# Side-chain swaps in a minibinder for a DUF2796 protein

The target was a DUF2796 domain-containing protein from Pseudomonadota.

Target sequence: MSKTRLRRISSGFALAAALFAASFLSAQAQQQHAHVHGQLKLDVAVDGPTVVIDMESPLDNIVGFERAPKTDAEKKTAEDAIAQLRAADKLFAIDPAANCKLGPVELRSSALGLGNPDPGEPAGHADLDATISFNCTHAAAAKFIDVNLFSAFKGTRQIDVQIATAQGQSKRQLKRPAGAQATQPVRLNLGK

Starting binder: DDDEEEEELARRLLRAYRRRGGDPSIYIFYKMLKKARKKNPALRRAIRRAVRRFLEKVEADDQ

Structure prediction before any mutation:
């Protein structure tokens, strides 16, 4: 009785699982479309006591340039944008029914010297990414998030949103309101 | 330690993904988990907790 044949079957199963994982990752990479100026992406995950928001944007949408700041005016613009992003509960006002408090926030931008470089990350020249968490007593009770990104960042024209919960996924698109309406929040409906 | 837990959570997500024939919610949680490795410890822990609770619900529903 040779154990070698049973190992081959087990190796084939492990190999199939690895190929599936690679296909899963490849599909995700294809859905991560190249960034477009004026366009910002949000992934919103809601589960249990937590809301996690992952934001990906060209730096231009946030500060109006795509390099390290050079002038004092550009440095102040970047500092103000960083401060606004760190006050993320003013950018994302979650339905009070969920009773959320802002948790950890992490910002990543090589041009602004934020976060750690990822040596395997594709060359996105001058992006700004944020990961934002909220601790909630009733996260599933949230019916909406009021988004103030258009008011905070005038270069942002469109926000593509994916919302994920244990019940399913949905997509939303938010567009910058015309004129003075852009100073008001835009409501992201969470689908219940 | 953290790496081992995250690898197990990733395996559970992939199993659930396969069982459902591709599920966009699982994809989003998997993406957040993979990105968590470079985040500060408190945020990394918050993301792991969210993924763990998500999986508990998904796996219970798939029984």
């Amino acid at each position: 009785m040779s154990k070698t044949r049973l190992r081959r079957i087990s190796s084939g199963f492990a190999l199939a699982a690895a190929l599936f994982a690679a296909s899963f990752l490849s599909a995700q990479a294809q859905q991560q479309h190249a960034h477009v100026h004026g366009q910002l992406k949000l992934d919103v995950a809601v589960d249990g006591p937590t809301v996690v928001i992952d934001m990906e944007s060209p730096l231009d949408n946030i500060v109006g340039f795509e390099r390290a700041p050079k002038t004092d005016a550009e440095k102040k613009t970047a500092e103000d944008a960083i401060a606004q992003l760190r006050a993320a509960d003013k950018l994302f006002a979650i339905d009070p029914a969920a009773n959320c408090k802002l948790g950890p926030v992490e910002l990543r931008s090589s041009a602004l010297g934020l976060g750690n470089p990822d040596p395997g990350e594709p060359a996105g020249h001058a992006d700004l990414d944020a990961t934002i968490s909220f601790n909630c007593t009733h996260a599933a009770a949230a019916k909406f998030i009021d988004v103030n990104l258009f008011s905070a960042f005038k270069g942002t024209r469109q926000i593509d949103v994916q919302i994920a919960t244990a019940q399913g996924q949905s997509k939303r698109q938010l567009k910058r309101p015309a004129g003075a309406q852009a100073t008001q929040p835009v409501r992201l409906n969470l689908g219940k | 330690d953290d790496d081992e837990e995250e690898e197990e959570l990733a395996r559970r997500l992939l199993r659930a993904y396969r069982r459902r024939g591709g599920d966009p919610s699982i994809y989003i949680f998997y993406k957040m988990l993979k990105k968590a490795r470079k985040k500060n410890p408190a945020l990394r822990r918050a993301i792991r907790r969210a993924v763990r609770r998500f999986l508990e619900k998904v796996e219970a529903d798939d029984q």

Every structure and binding effect here, however believable, was computed rather than measured.

## The second helix

We began with Tyr30Val + Lys35Phe, and the prediction was a large loss. The binder's Tyr30 had rested against target Phe24, while its Lys35 had formed salt bridges with target Asp54 and Glu56. Phenylalanine offered those acids no charge, but the mutant could not be placed reliably on the target, and either swap might have been responsible.

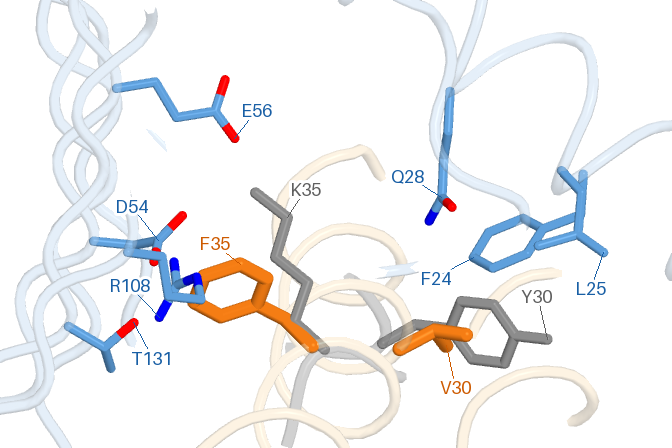
Tyr30Val + Lys35Phe overlaid on the earlier pose near target Phe24, Asp54 and Glu56, with old side chains gray, new ones orange and target residues blue. In every panel, a dashed line is a polar contact in that particular model; a bond that most other predictions lack is treated as absent in the text.

Ser25Ala ranked far higher and became the current lead. Serine had hydrogen-bonded to the backbone of target Thr165, Gly168 and Gln169; alanine simply nestled against target Ala164, Gly168 and Gln169. Why would giving up hydrogen bonds pay? Perhaps they had never repaid the cost of stripping water from the hydroxyl. Alanine also suits a helix better.

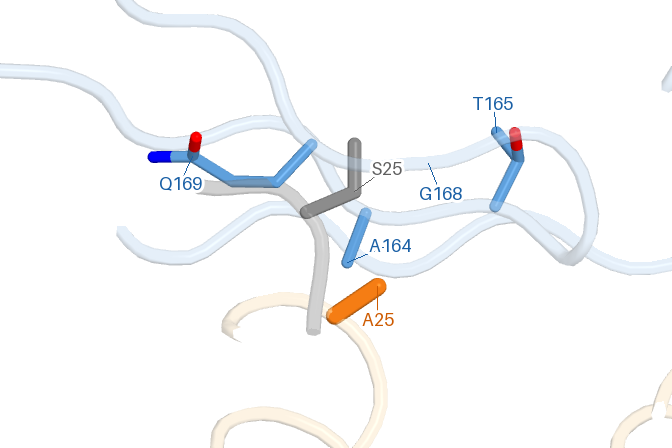
Ser25Ala beside target Ala164, Thr165, Gly168 and Gln169.

## The third helix and its neighbor

Ala42Glu + Ala50Leu was predicted to be advantageous, and we carried both swaps forward. Binder position 42 touched target Pro104 before and after. At position 50, alanine had reached only target Thr50, whereas leucine also covered Asp47 and Val52. That broader packing offered a plausible explanation, though the two swaps were not separated.

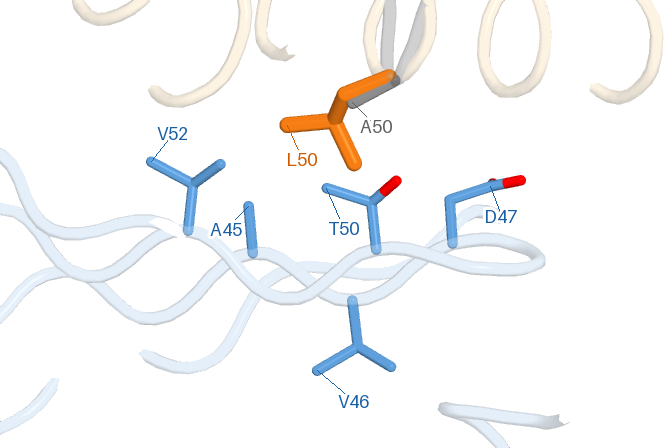
Ala50Leu among target Asp47, Thr50 and Val52.

Ala25Ser + Lys57Arg ranked far below the current lead. Arginine kept lysine's salt bridge to target Asp47 and its contact with target Ala166. The restored serine sat against target Ala164, Gly168 and Gln169 without its original hydrogen bonds. Given our earlier result at position 25, serine was the likelier cause.

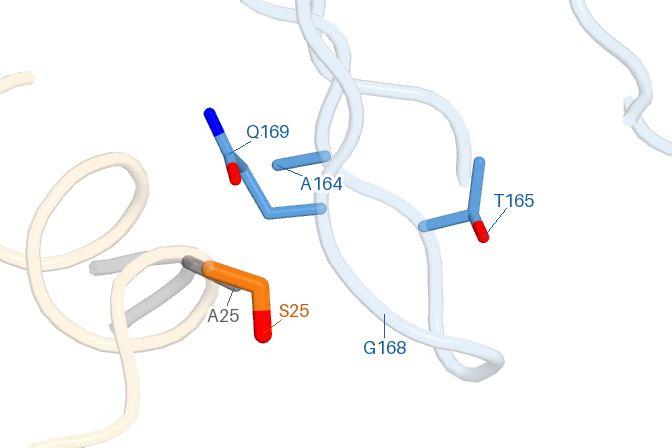
Ala25Ser next to target Ala164, Gly168 and Gln169.

Lys35Asp + Arg37Pro was expected to hurt badly. Binder position 35 lost its salt bridge to target Glu56 and made no lasting contact. Arg37, which in the current lead paired with target Asp118, became a proline touching only target Glu106. A negative charge near acids and a proline within a helix were both plausible liabilities.

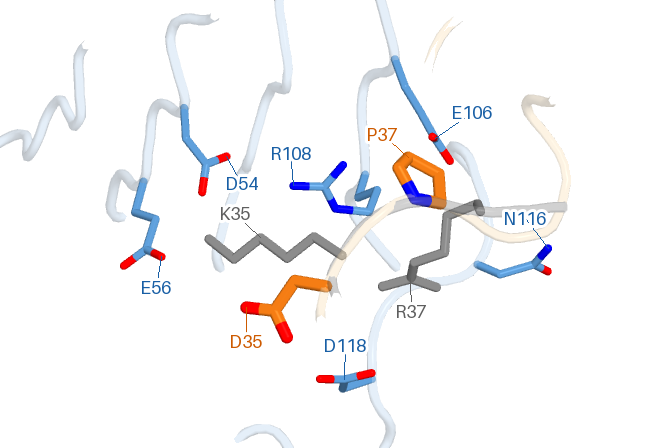
Lys35Asp + Arg37Pro with target Asp54, Glu56, Glu106 and Asp118.

With Ala25Glu + Phe29Ile came another large predicted loss. Glutamate made a hydrogen bond to the backbone of target Thr165, but brought bulk and charge to a spot where alanine had sufficed. Isoleucine only grazed target Ala45 and Ala164, which phenylalanine had covered. The binder's Phe54 also lost touch with target Thr165 and Ala166, so no single cause stood out.

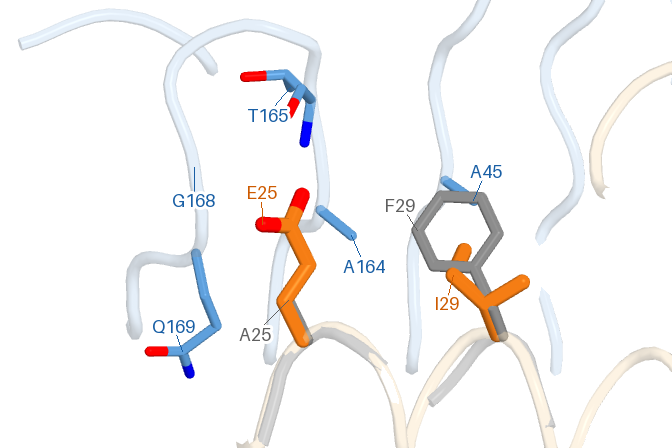
Ala25Glu + Phe29Ile near target Ala45, Ala164 and Thr165, with the old binder overlaid on the new pose.

Leu50Phe was predicted to be tolerated, with no real gain, so leucine stayed. The ring retained the contacts with target Asp47, Thr50 and Val52 and added Ala45. Apparently this patch had room for a larger hydrophobic group, but leucine already supplied what was useful.

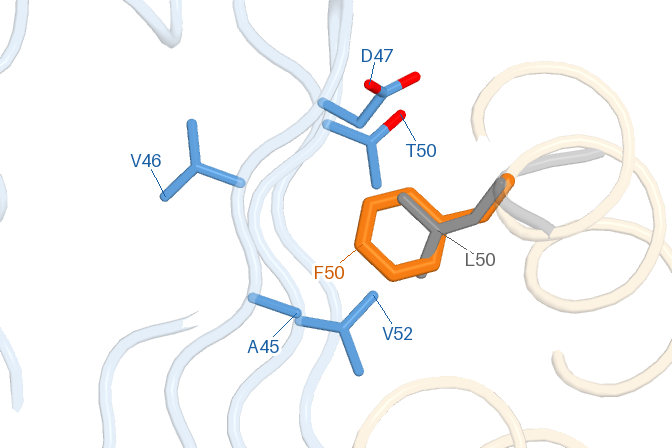
Leu50Phe against target Ala45, Asp47, Thr50 and Val52, with the old binder overlaid on the new pose.

Glu42Ile, on its own, was predicted to be severely damaging. Both side chains lay against target Pro104, so the local contacts did not explain it. Elsewhere, binder Arg37 lost its bridge to target Asp118, while binder Lys39 gained contacts with target Glu106 and Thr131. The branched isoleucine may have disturbed the start of the third helix, where glutamate is generally comfortable.

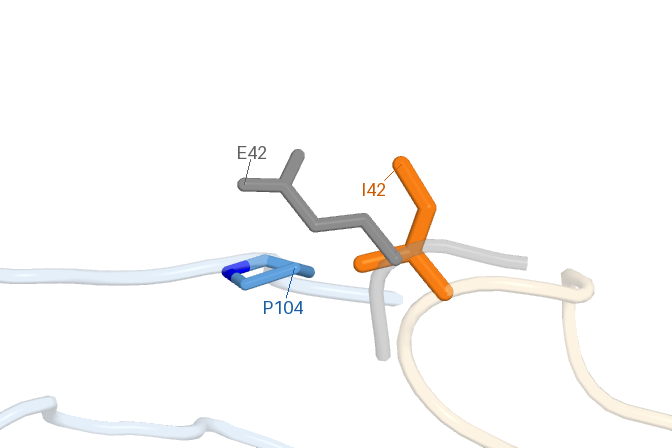
Glu42Ile beside target Pro104.

## The face over the target's strands

Met32Gln + Glu42Gln ranked much lower, and no dependable binding arrangement emerged. The binder's Met32 had spread across target Asp43, Ala45, Val52 and Asp54, and its Glu42 had touched target Pro104. A polar amide probably suited the alanine and valine poorly, although removing the charge at position 42 could also have mattered.

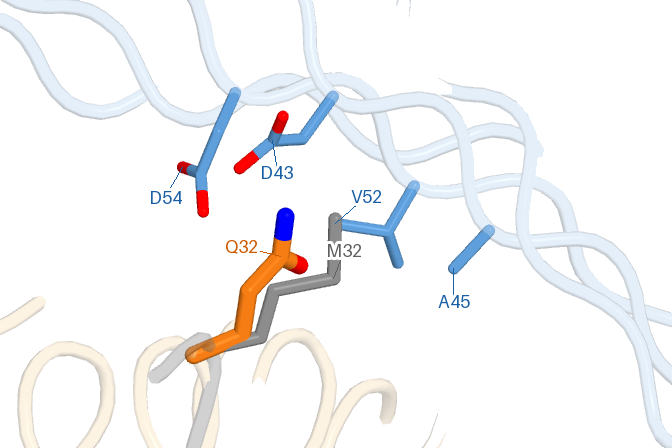
Met32Gln overlaid on the earlier pose, with target Asp43, Ala45, Val52 and Asp54.

Phe29Val + Lys57Arg left the ranking essentially unchanged, and we kept the current lead. Arginine again preserved the bridge to target Asp47, strengthening the case against serine in the earlier pairing. Valine made only glancing contact with target Ala45 and Ala164. So the ring at binder position 29 seemed dispensable here, and thinner packing alone was unlikely to explain the loss we saw with Ala25Glu + Phe29Ile.

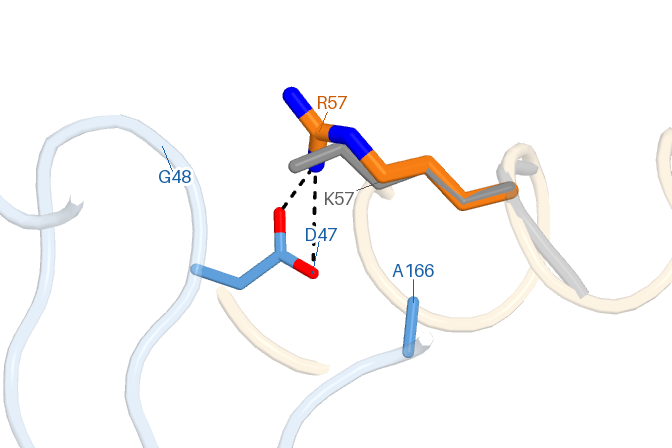
Lys57Arg near target Asp47 and Ala166, with the old binder overlaid on the new pose.

For Lys35Trp, the predicted loss was large. Lysine had bridged to target Glu56, despite the like charge of target Arg108 nearby, whereas tryptophan found no stable partner. This single swap isolated binder position 35 and suggested that a flexible, positive side chain mattered more there than bulk.

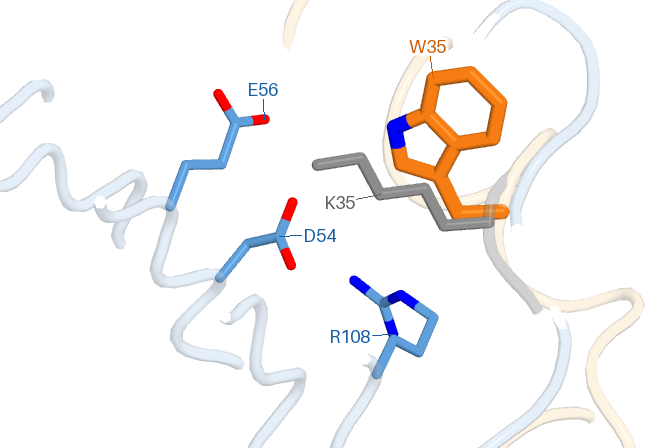
Lys35Trp near target Asp54, Glu56 and Arg108.

Met32Gln + Asn40Arg was expected to hurt greatly, and the binder docked differently. Glutamine touched target Ala164 instead of methionine's patch. Asparagine had only brushed target Pro104, Val105 and Glu106; arginine now lay by target Asp54 and Arg108 and paired with Asp118. Both mutants containing Gln32 had thus lost the original arrangement, which pointed to methionine as an anchor, though neither tested it alone.

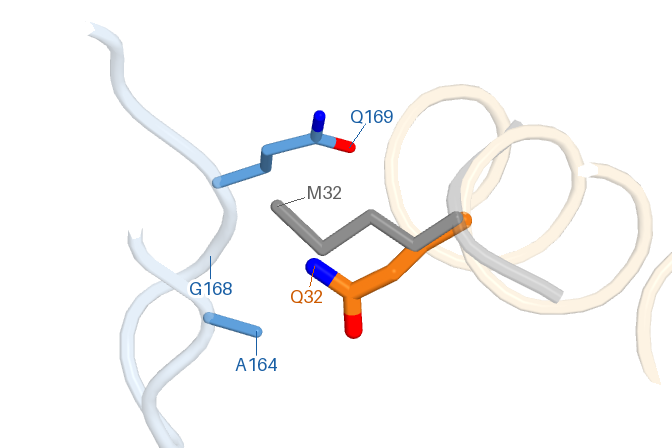
Met32Gln with target Ala164, Gly168 and Gln169, the old binder overlaid on the new pose.

Ile28His + Phe29Ile also fell far behind in the predictions. Histidine kept isoleucine's neighbors, target Asp43, Gln162 and Ala164, while binder position 29 retained only target Ala164. A more polar ring may have fitted position 28 poorly. But notice that both mutants containing Ile29 ranked much lower, so that swap remained a suspect too.

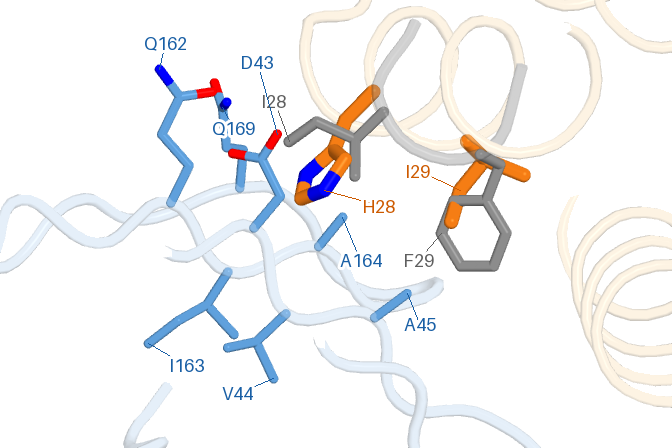
Ile28His + Phe29Ile among target Asp43, Ala45, Gln162 and Ala164.

## The loop between the second and third helices

Asp1Ser + Lys39Met gave a predicted gain and became the current lead. Binder position 1 had no steady contact either way. Lys39 had only skimmed target Asn116, but methionine settled on target Glu106 and Thr131, and the binder's Asn40 gained hydrogen bonds to target Glu106 and the Val105 backbone. A better-seated loop was the likely explanation, although Ser1 could have contributed. Binder Arg37 lost its bridge to target Asp118 here too, so that bridge was evidently not essential.

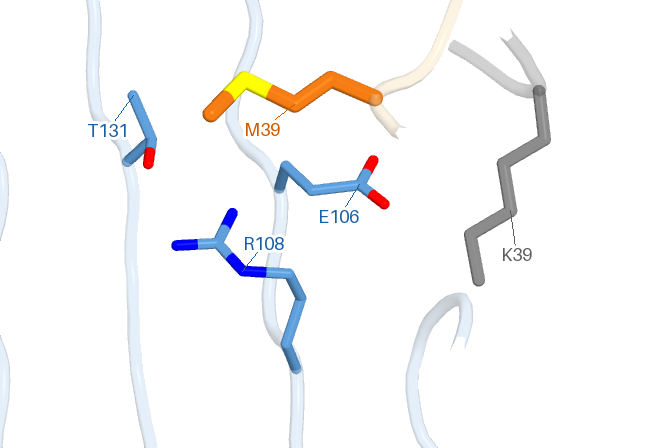
Lys39Met by target Glu106, Arg108 and Thr131, with the old binder overlaid on the new pose.

Met39Arg + Asn40Met was predicted to be neutral and was not kept. Arginine gained a salt bridge to target Asp118 and a hydrogen bond to target Thr131, but approached the positive target Arg108. Methionine at binder position 40 kept only the hydrogen bond from its own backbone to target Glu106. The gains and losses may simply have cancelled.

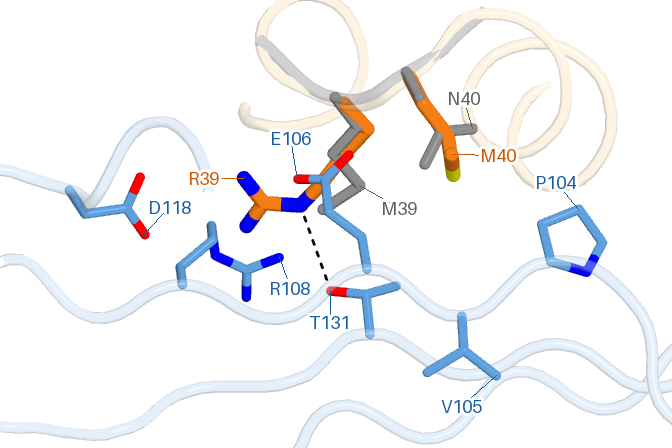
Met39Arg + Asn40Met near target Val105, Glu106, Arg108, Asp118 and Thr131, with the old binder overlaid on the new pose.

## The whole interface

The best design carried Asp1Ser + Ser25Ala + Lys39Met + Ala42Glu + Ala50Leu. It ranked far above the start, with a confidently predicted interface.

Final binder: SDDEEEEELARRLLRAYRRRGGDPAIYIFYKMLKKARKMNPELRRAIRRLVRRFLEKVEADDQ

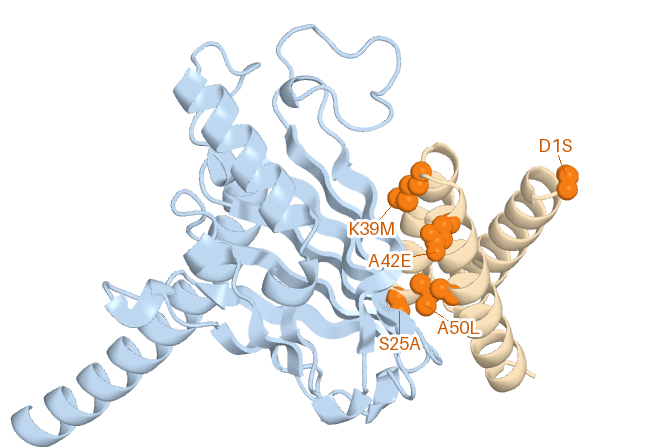
The final complex, with the target pale blue, the binder pale orange and the changed side chains as orange spheres.

So what did this target want? The predictions favored a small, nonpolar alanine at binder position 25, against target Ala164, Gly168 and Gln169. They favored hydrophobic packing along the target's strands: Met32 over Ala45 and Val52, leucine or phenylalanine at 50 over Thr50 and Val52, and probably Ile28 beside Ala164.

Around that packing, they favored positive charge facing the target's acids, with Lys35 at Asp54 and Glu56, and lysine or arginine at 57 beside Asp47. The binder's Lys31 also paired with target Asp43, but was never varied. Near the loop they favored Glu42 by target Pro104, and Met39 with Asn40 by target Glu106, although arginine and methionine together did about as well.

The clearest things to avoid, by these predictions, were serine at binder position 25, tryptophan at 35 and isoleucine at 42. Glu25, His28, Ile29, Val30, Gln32, Phe35, Asp35, Pro37, Arg40 and Gln42 were suspect too, but were seen only in paired swaps. An extra hydrogen bond or contact was never, by itself, a promise of stronger predicted binding.